Scientist: The target is HypA, the hydrogenase maturation nickel metallochaperone from Methylobacter.

Target sequence: MTIAKTHHAEKVVRIIVRIGPLSGIEPLLLESAFNISCAGTLAESAEFLTETLPILVLCNNCGAESEATTNNLLCQSCGGYNTKLLSGDELILARVELENAD

Starting minibinder: QKKKKTITLPPGKRFNAKTLRSRAKQAIEEADRLERSGSSPKNPPEAILYLILKLVIAIYYSPKEIKAAGAPPFLRRIAIKIAEEKEKRKKNQ

A model of the two together, with the target as the first chain:
Amino acid sequence: MTIAKTHHAEKVVRIIVRIGPLSGIEPLLLESAFNISCAGTLAESAEFLTETLPILVLCNNCGAESEATTNNLLCQSCGGYNTKLLSGDELILARVELENAD
Amino acid sequence: QKKKKTITLPPGKRFNAKTLRSRAKQAIEEADRLERSGSSPKNPPEAILYLILKLVIAIYYSPKEIKAAGAPPFLRRIAIKIAEEKEKRKKNQ
């Protein structure tokens, strides 16, 4: 209702995205895509930062949670291959910082 | 004087690769509807989410596929530029 009163005062100044290595999204490519595209948007001068999410697996045999790599999803505690992916295939829009002009 | 506010999305905002493709298409459709109506985004984090989802679809799909799907000129131009960036990065590897 009162959004018109802001007069484009809200600008995005920082964006933080967390990217899992198994998401298929290369962080530097996403950064470049943002920089190509942000002109004329509320984020046109925003700092765009990416952070890597860890690859985490839960072992169905021993119950341990451990960090894995893109090439190796084995349980680090027992070496078992029967693991479930807990993290590492997602993209998260973690933080958006705004600036208001009064 | 400018004032800063920080808005953090809830911890449950996670998108895996399959969901990213589905939600990016929905985001493009909703953004097109808003642009045709002349409305501004009501929630800056949501507007940024839609922008990021559009970028994800432009990363996943070729410019030809995006054009064939009837995407608006803005997304088509972005897709071409992203495809060029992809090629540059392959050469540098």

Colleague: Every structure and every effect on binding here is computed, with nothing measured.

Scientist: What happens to affinity when L49N/K81L is introduced into the binder?

Colleague: Predicted affinity falls. L81 keeps lysine's contact with target I36, but N49 only grazes target L93, which leucine lay against. A polar amide probably suits that hydrophobic spot poorly.

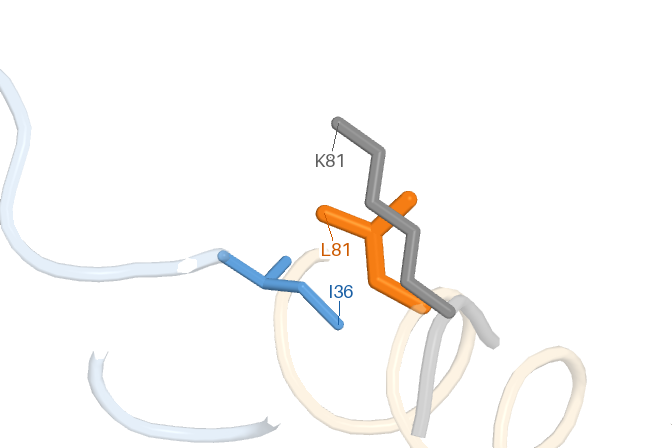
K81L beside target I36, with the old side chain gray, the new one orange and target residues blue. The close-ups each come from a single predicted structure, whose polar contacts are dashed; the text goes by what most predictions agree on, which may be fewer bonds.

Scientist: Is I7V/K86E likely to hurt the interaction?

Colleague: Yes, the predicted loss is large. In the binder's first strand, V7 keeps the backbone hydrogen bond to target V96 but, a carbon shorter, misses L98. In helix 4, E86 largely gives up lysine's contact with target L29, and neighboring E85 loses target S32.

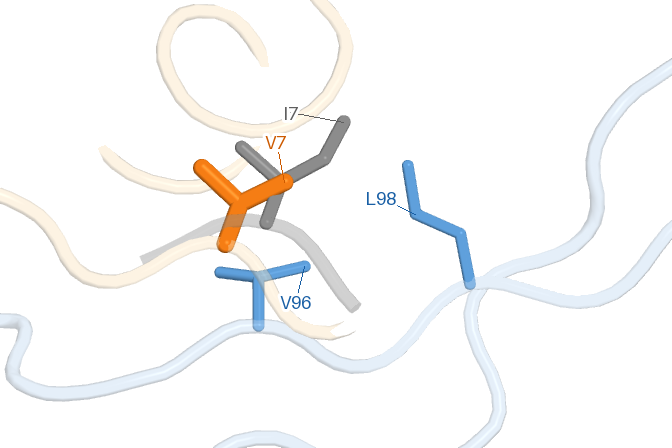
I7V with target V96 and L98.

Scientist: Is N16F/A17S/A31L a gain, a loss or neutral?

Colleague: A predicted gain, so it becomes the incumbent. In a binder loop, F16 lies against target L91 and I92, where asparagine only skimmed D89 and E90. S17 loses alanine's contact with target S23, and position 31 stays off the interface. The new hydrophobic contact may help, but no replacement is tested alone.

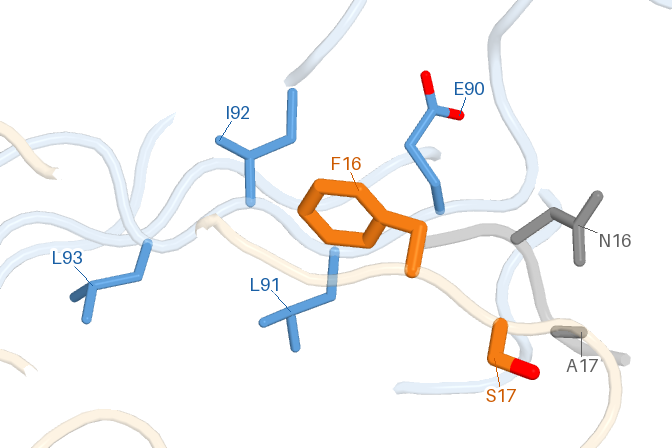
N16F and A17S near target E90, L91, I92 and L93, with the old binder overlaid on the new pose.

Scientist: Should I expect L55R/V56I to leave binding intact or change it?

Colleague: Expect a change, much for the worse. In helix 2, R55 hydrogen-bonds to target S37 but abandons L30, bringing charge beside hydrophobic A33 and F34. I56 loosens valine's contact with target I25, and binder Y60 loses its hydrogen bond to target S23.

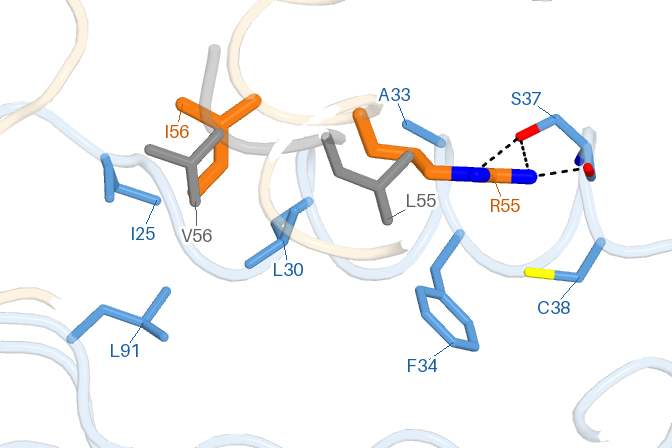
L55R and V56I among target I25, L30, A33, F34 and S37.

Scientist: Would swapping the incumbent for K2D/K81I/E85D improve our hit?

Colleague: No, it's a predicted setback. D2 loses lysine's contact with target E99, perhaps through charge repulsion. I81 still meets target I36, while D85 also reaches I36 and hydrogen-bonds to S32, which glutamate rested against. Binder R89, however, slips off target L29.

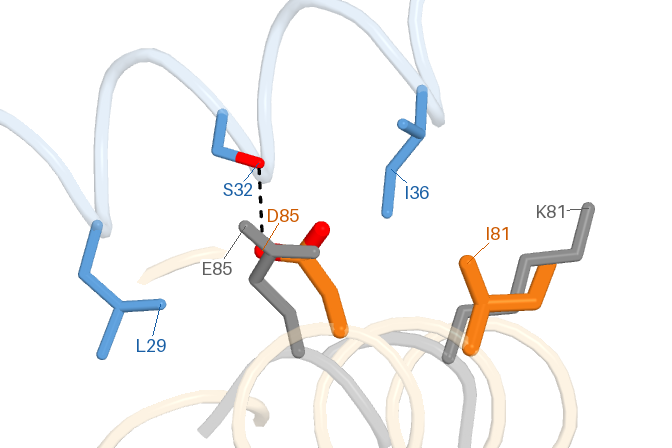
E85D and K81I with target L29, S32 and I36.

Scientist: Is P45A/E85S enhancing, neutral or detrimental?

Colleague: Detrimental, as modelled. A45, in helix 2, meets target V96 more firmly than proline did. But S85 seems too short to replace glutamate against target S32, and binder R89 again loses target L29.

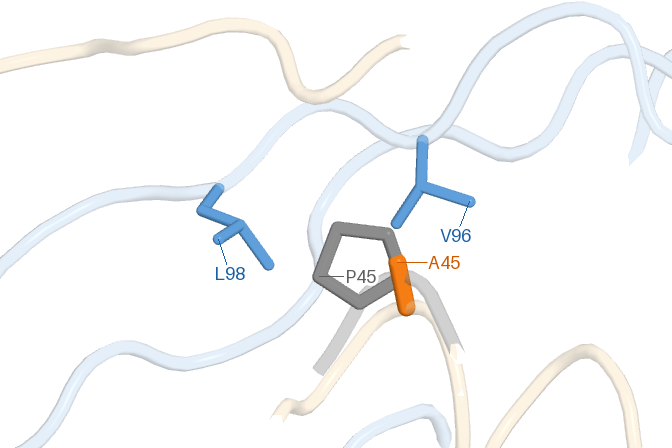
P45A near target V96 and L98.

Scientist: How does affinity respond to K3R/I59A?

Colleague: Predicted affinity falls sharply. R3 makes a backbone hydrogen bond to target N100, which lysine only brushed. But I59 covered target I25, L29 and L30, whereas alanine reaches only L29, and binder Y60 loses target S23 and I25. Uncovering that hydrophobic patch is the likelier cause.

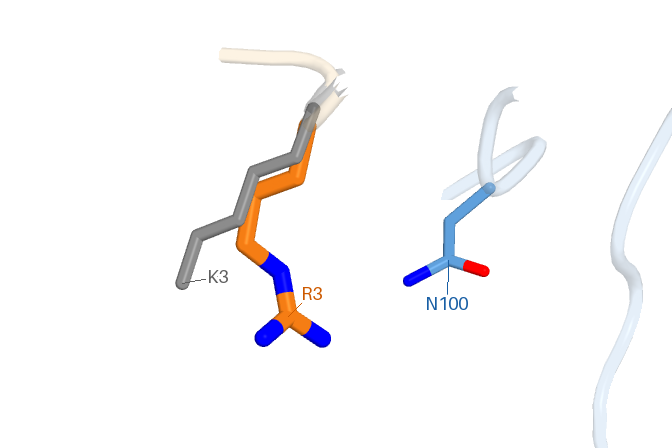
K3R with target N100.

Scientist: Is K2N/K4S likely to weaken the interaction?

Colleague: No, it's predicted to stay about the same, so the incumbent remains. N2 leaves target E99 and skims N100 and D102, while S4 keeps lysine's contact with E99. Neither positive charge appears essential.

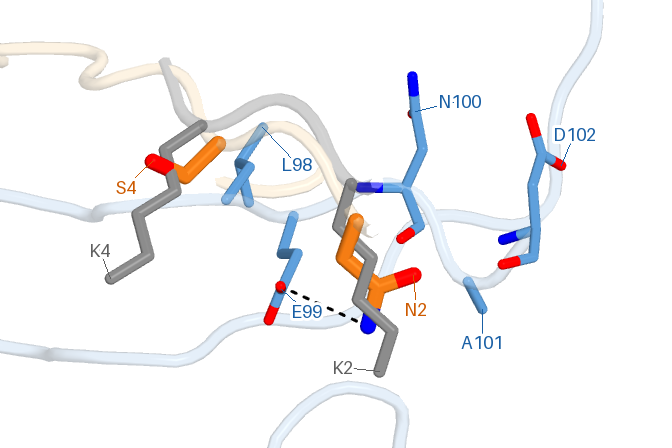
K2N and K4S along target L98 through D102.

Scientist: How would you label K81F/K86Y: gain, loss or neutral?

Colleague: A large predicted loss. F81 adds target S32 to its I36 contact, but Y86 hardly reaches target L29, and binder I78 and E85 lose target S37 and S32. Rigid rings may seat helix 4 less well than flexible lysines.

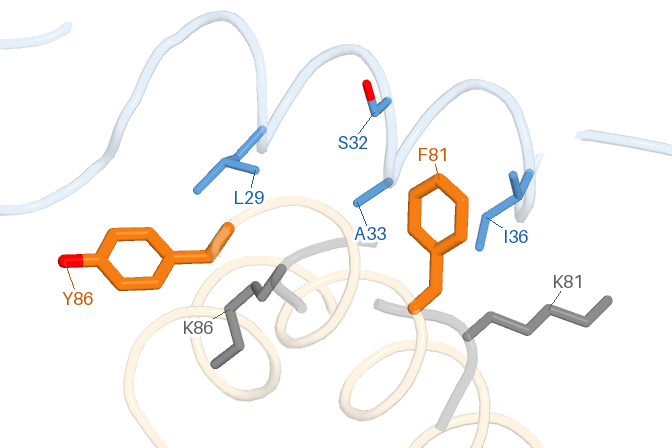
K81F and K86Y facing target L29, S32, A33 and I36.

Scientist: Should V56I/I78V preserve binding or change it?

Colleague: Change it for the worse, by prediction. I56 keeps target I25 and adds L91, and V78 still meets target S37. Meanwhile, binder F16 loses L91 and R89 loses target L29. Both V56I variants fare worse, so the extra carbon may be awkward, though neither isolates it.

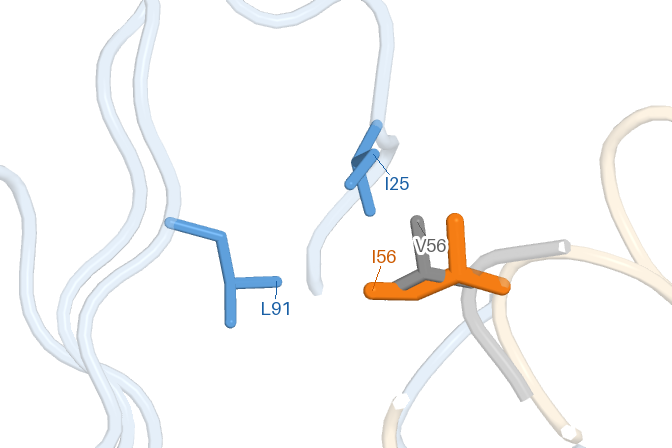
V56I with target I25 and L91.

Scientist: Would F15M/R21L/K81V improve on the incumbent?

Colleague: No, a modelled setback. M15 lies along target L91, I92 and L93 and bonds to L91's backbone, where phenylalanine made only light contact. V81 keeps target I36. But L21 cannot supply arginine's hydrogen bond to the backbone of target S23, which may offset the added contact.

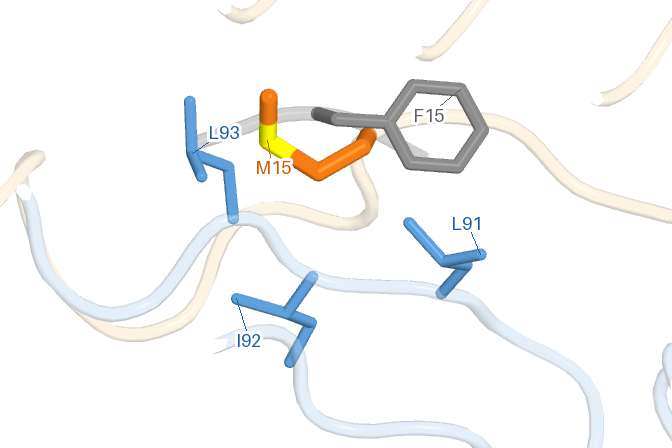
F15M with target L91, I92 and L93.

Scientist: How do you classify the effect of K4I/P45E/L55Q?

Colleague: As detrimental to predicted affinity. I4 leaves target E99, and E45, like proline, only grazes target L93. Q55 behaves like the earlier arginine, hydrogen-bonding to target S37 while losing L30. That polar bond seems a poor trade for leucine's hydrophobic fit.

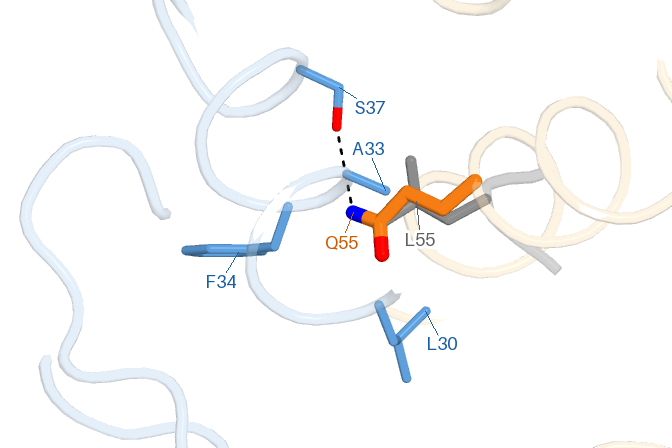
L55Q with target L30, A33, F34 and S37.

Scientist: What does T8V/G12E do to affinity?

Colleague: Predicted affinity rises, making this the incumbent. V8 brushes target A94 just as threonine did, position 12 has no lasting target contact either way, and binder F16 loses target L91. The contacts don't explain this gain.

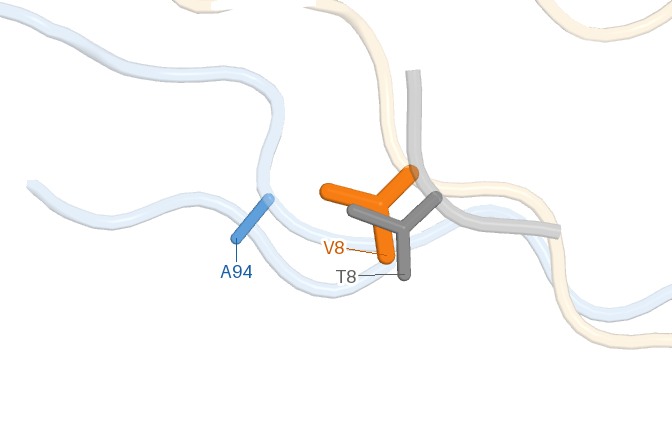
T8V beside target A94.

Scientist: Is I52L/L55F likely to harm the interaction?

Colleague: Yes, the prediction is weaker binding. L52 adds target V17 and L93 to its F48 contact, and F55 adds target S37 to leucine's contacts. However, binder L51 loses target F34, and S17 loses a hydrogen bond to target D89's backbone. The bulkier ring may disturb its neighbors.

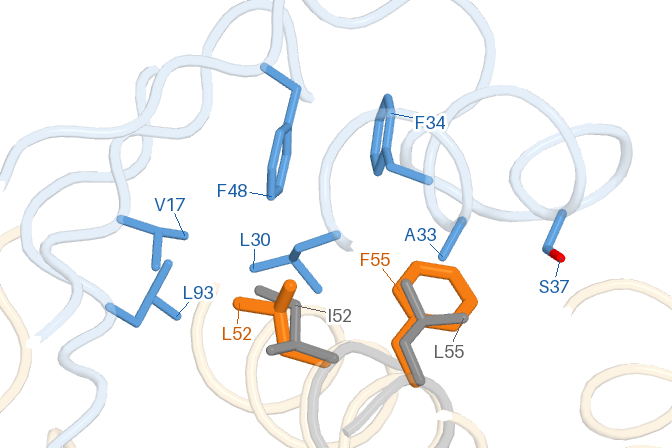
L55F and I52L among target V17, L30, F34, S37, F48 and L93.

Scientist: Gain, loss or neutral for P10E/T19R?

Colleague: Neutral in the prediction, so it isn't kept. E10 skims target A94 and R95, where proline had no stable contact, and position 19 stays clear. The modelled strand pairing slides by two residues, with binder K5 bonding to target N100 and I7 to L98, without evident benefit.

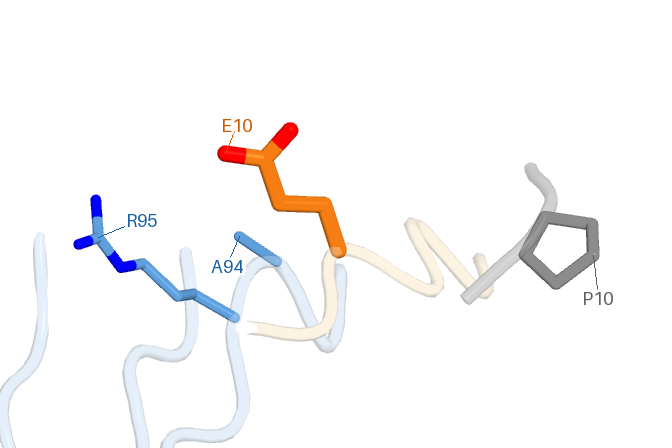
P10E near target A94 and R95, with the old binder overlaid on the new pose.

Scientist: Should I expect L49R/R89G to leave binding as it is?

Colleague: No, expect it to worsen greatly. R49, like the earlier asparagine, all but loses target L93. R89, in helix 4, lay against target L28 and L29 and hydrogen-bonded to L28's backbone and S32. Glycine, with no side chain, loses all of that.

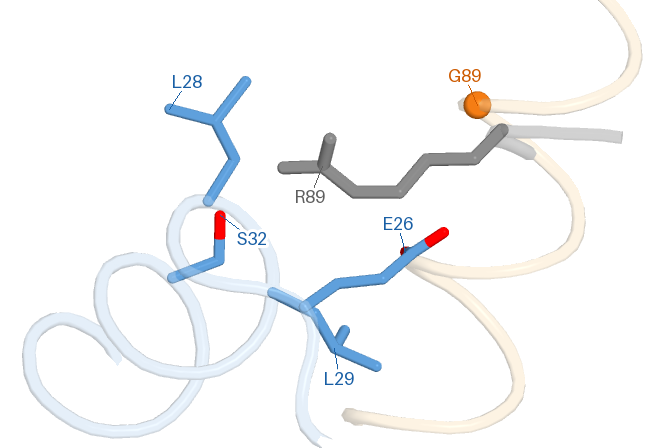
R89G with target E26, L28, L29 and S32.

Scientist: Would moving to L9I/K13A/L51R improve our hit?

Colleague: No, that's a predicted step back. I9 keeps target L93 and adds a backbone bond to A94, while position 13 stays off the interface. R51 trades leucine's contact with target F34 for C38 and a hydrogen bond to S37's backbone, and binder P44 and I52 lose target L42 and F48. Charge probably unsettles this hydrophobic face.

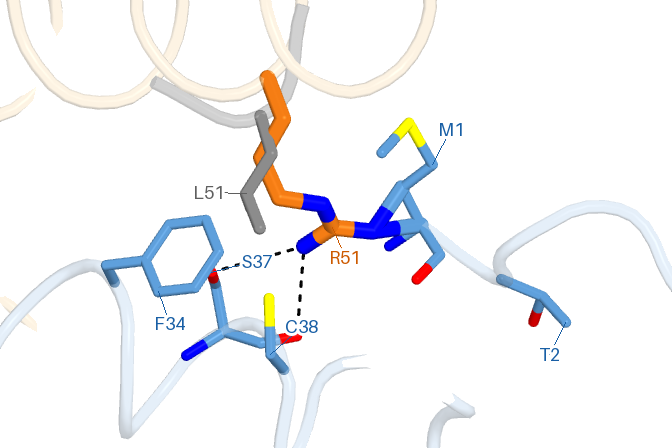
L51R near target F34, S37 and C38.

Scientist: Which design is best overall?

Colleague: The one carrying T8V/G12E/N16F/A17S/A31L, which has a confidently modelled interface and is predicted to bind far better than the start.

Final sequence: QKKKKTIVLPPEKRFFSKTLRSRAKQAIEELDRLERSGSSPKNPPEAILYLILKLVIAIYYSPKEIKAAGAPPFLRRIAIKIAEEKEKRKKNQ

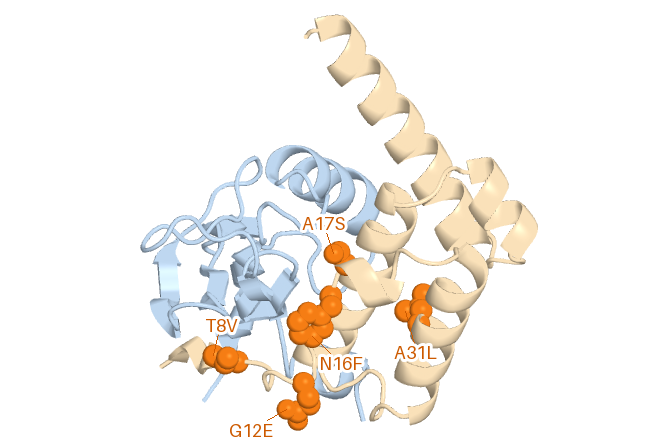
The final complex, with the target pale blue, the binder pale orange and side chains that differ from the start as orange spheres.

Scientist: What does this target want from a binder?

Colleague: The predictions favor a strand pairing with the target's backbone at V96, L98 and N100, with binder I7 long enough to reach L98. Helix 2 should be hydrophobic: I48 and L49 against target L93, I52 against F48, L51 and L55 against F34, and V56 and I59 against I25, with Y60 bonding to S23's backbone. Along the target's L28 to S37 helix, they favor binder I78 and I82 plus the long, flexible K81, E85, K86 and R89.

They disfavor polar or charged side chains at binder 49, 51 and 55, rings at 55, 81 and 86, and shortening 7, 59, 85 or 89. Binder 2, 4, 10 and 19 look more tolerant, and the favorable replacements lie mostly in the loop after the first strand. Since replacements always come in groups, each single-position preference is an inference.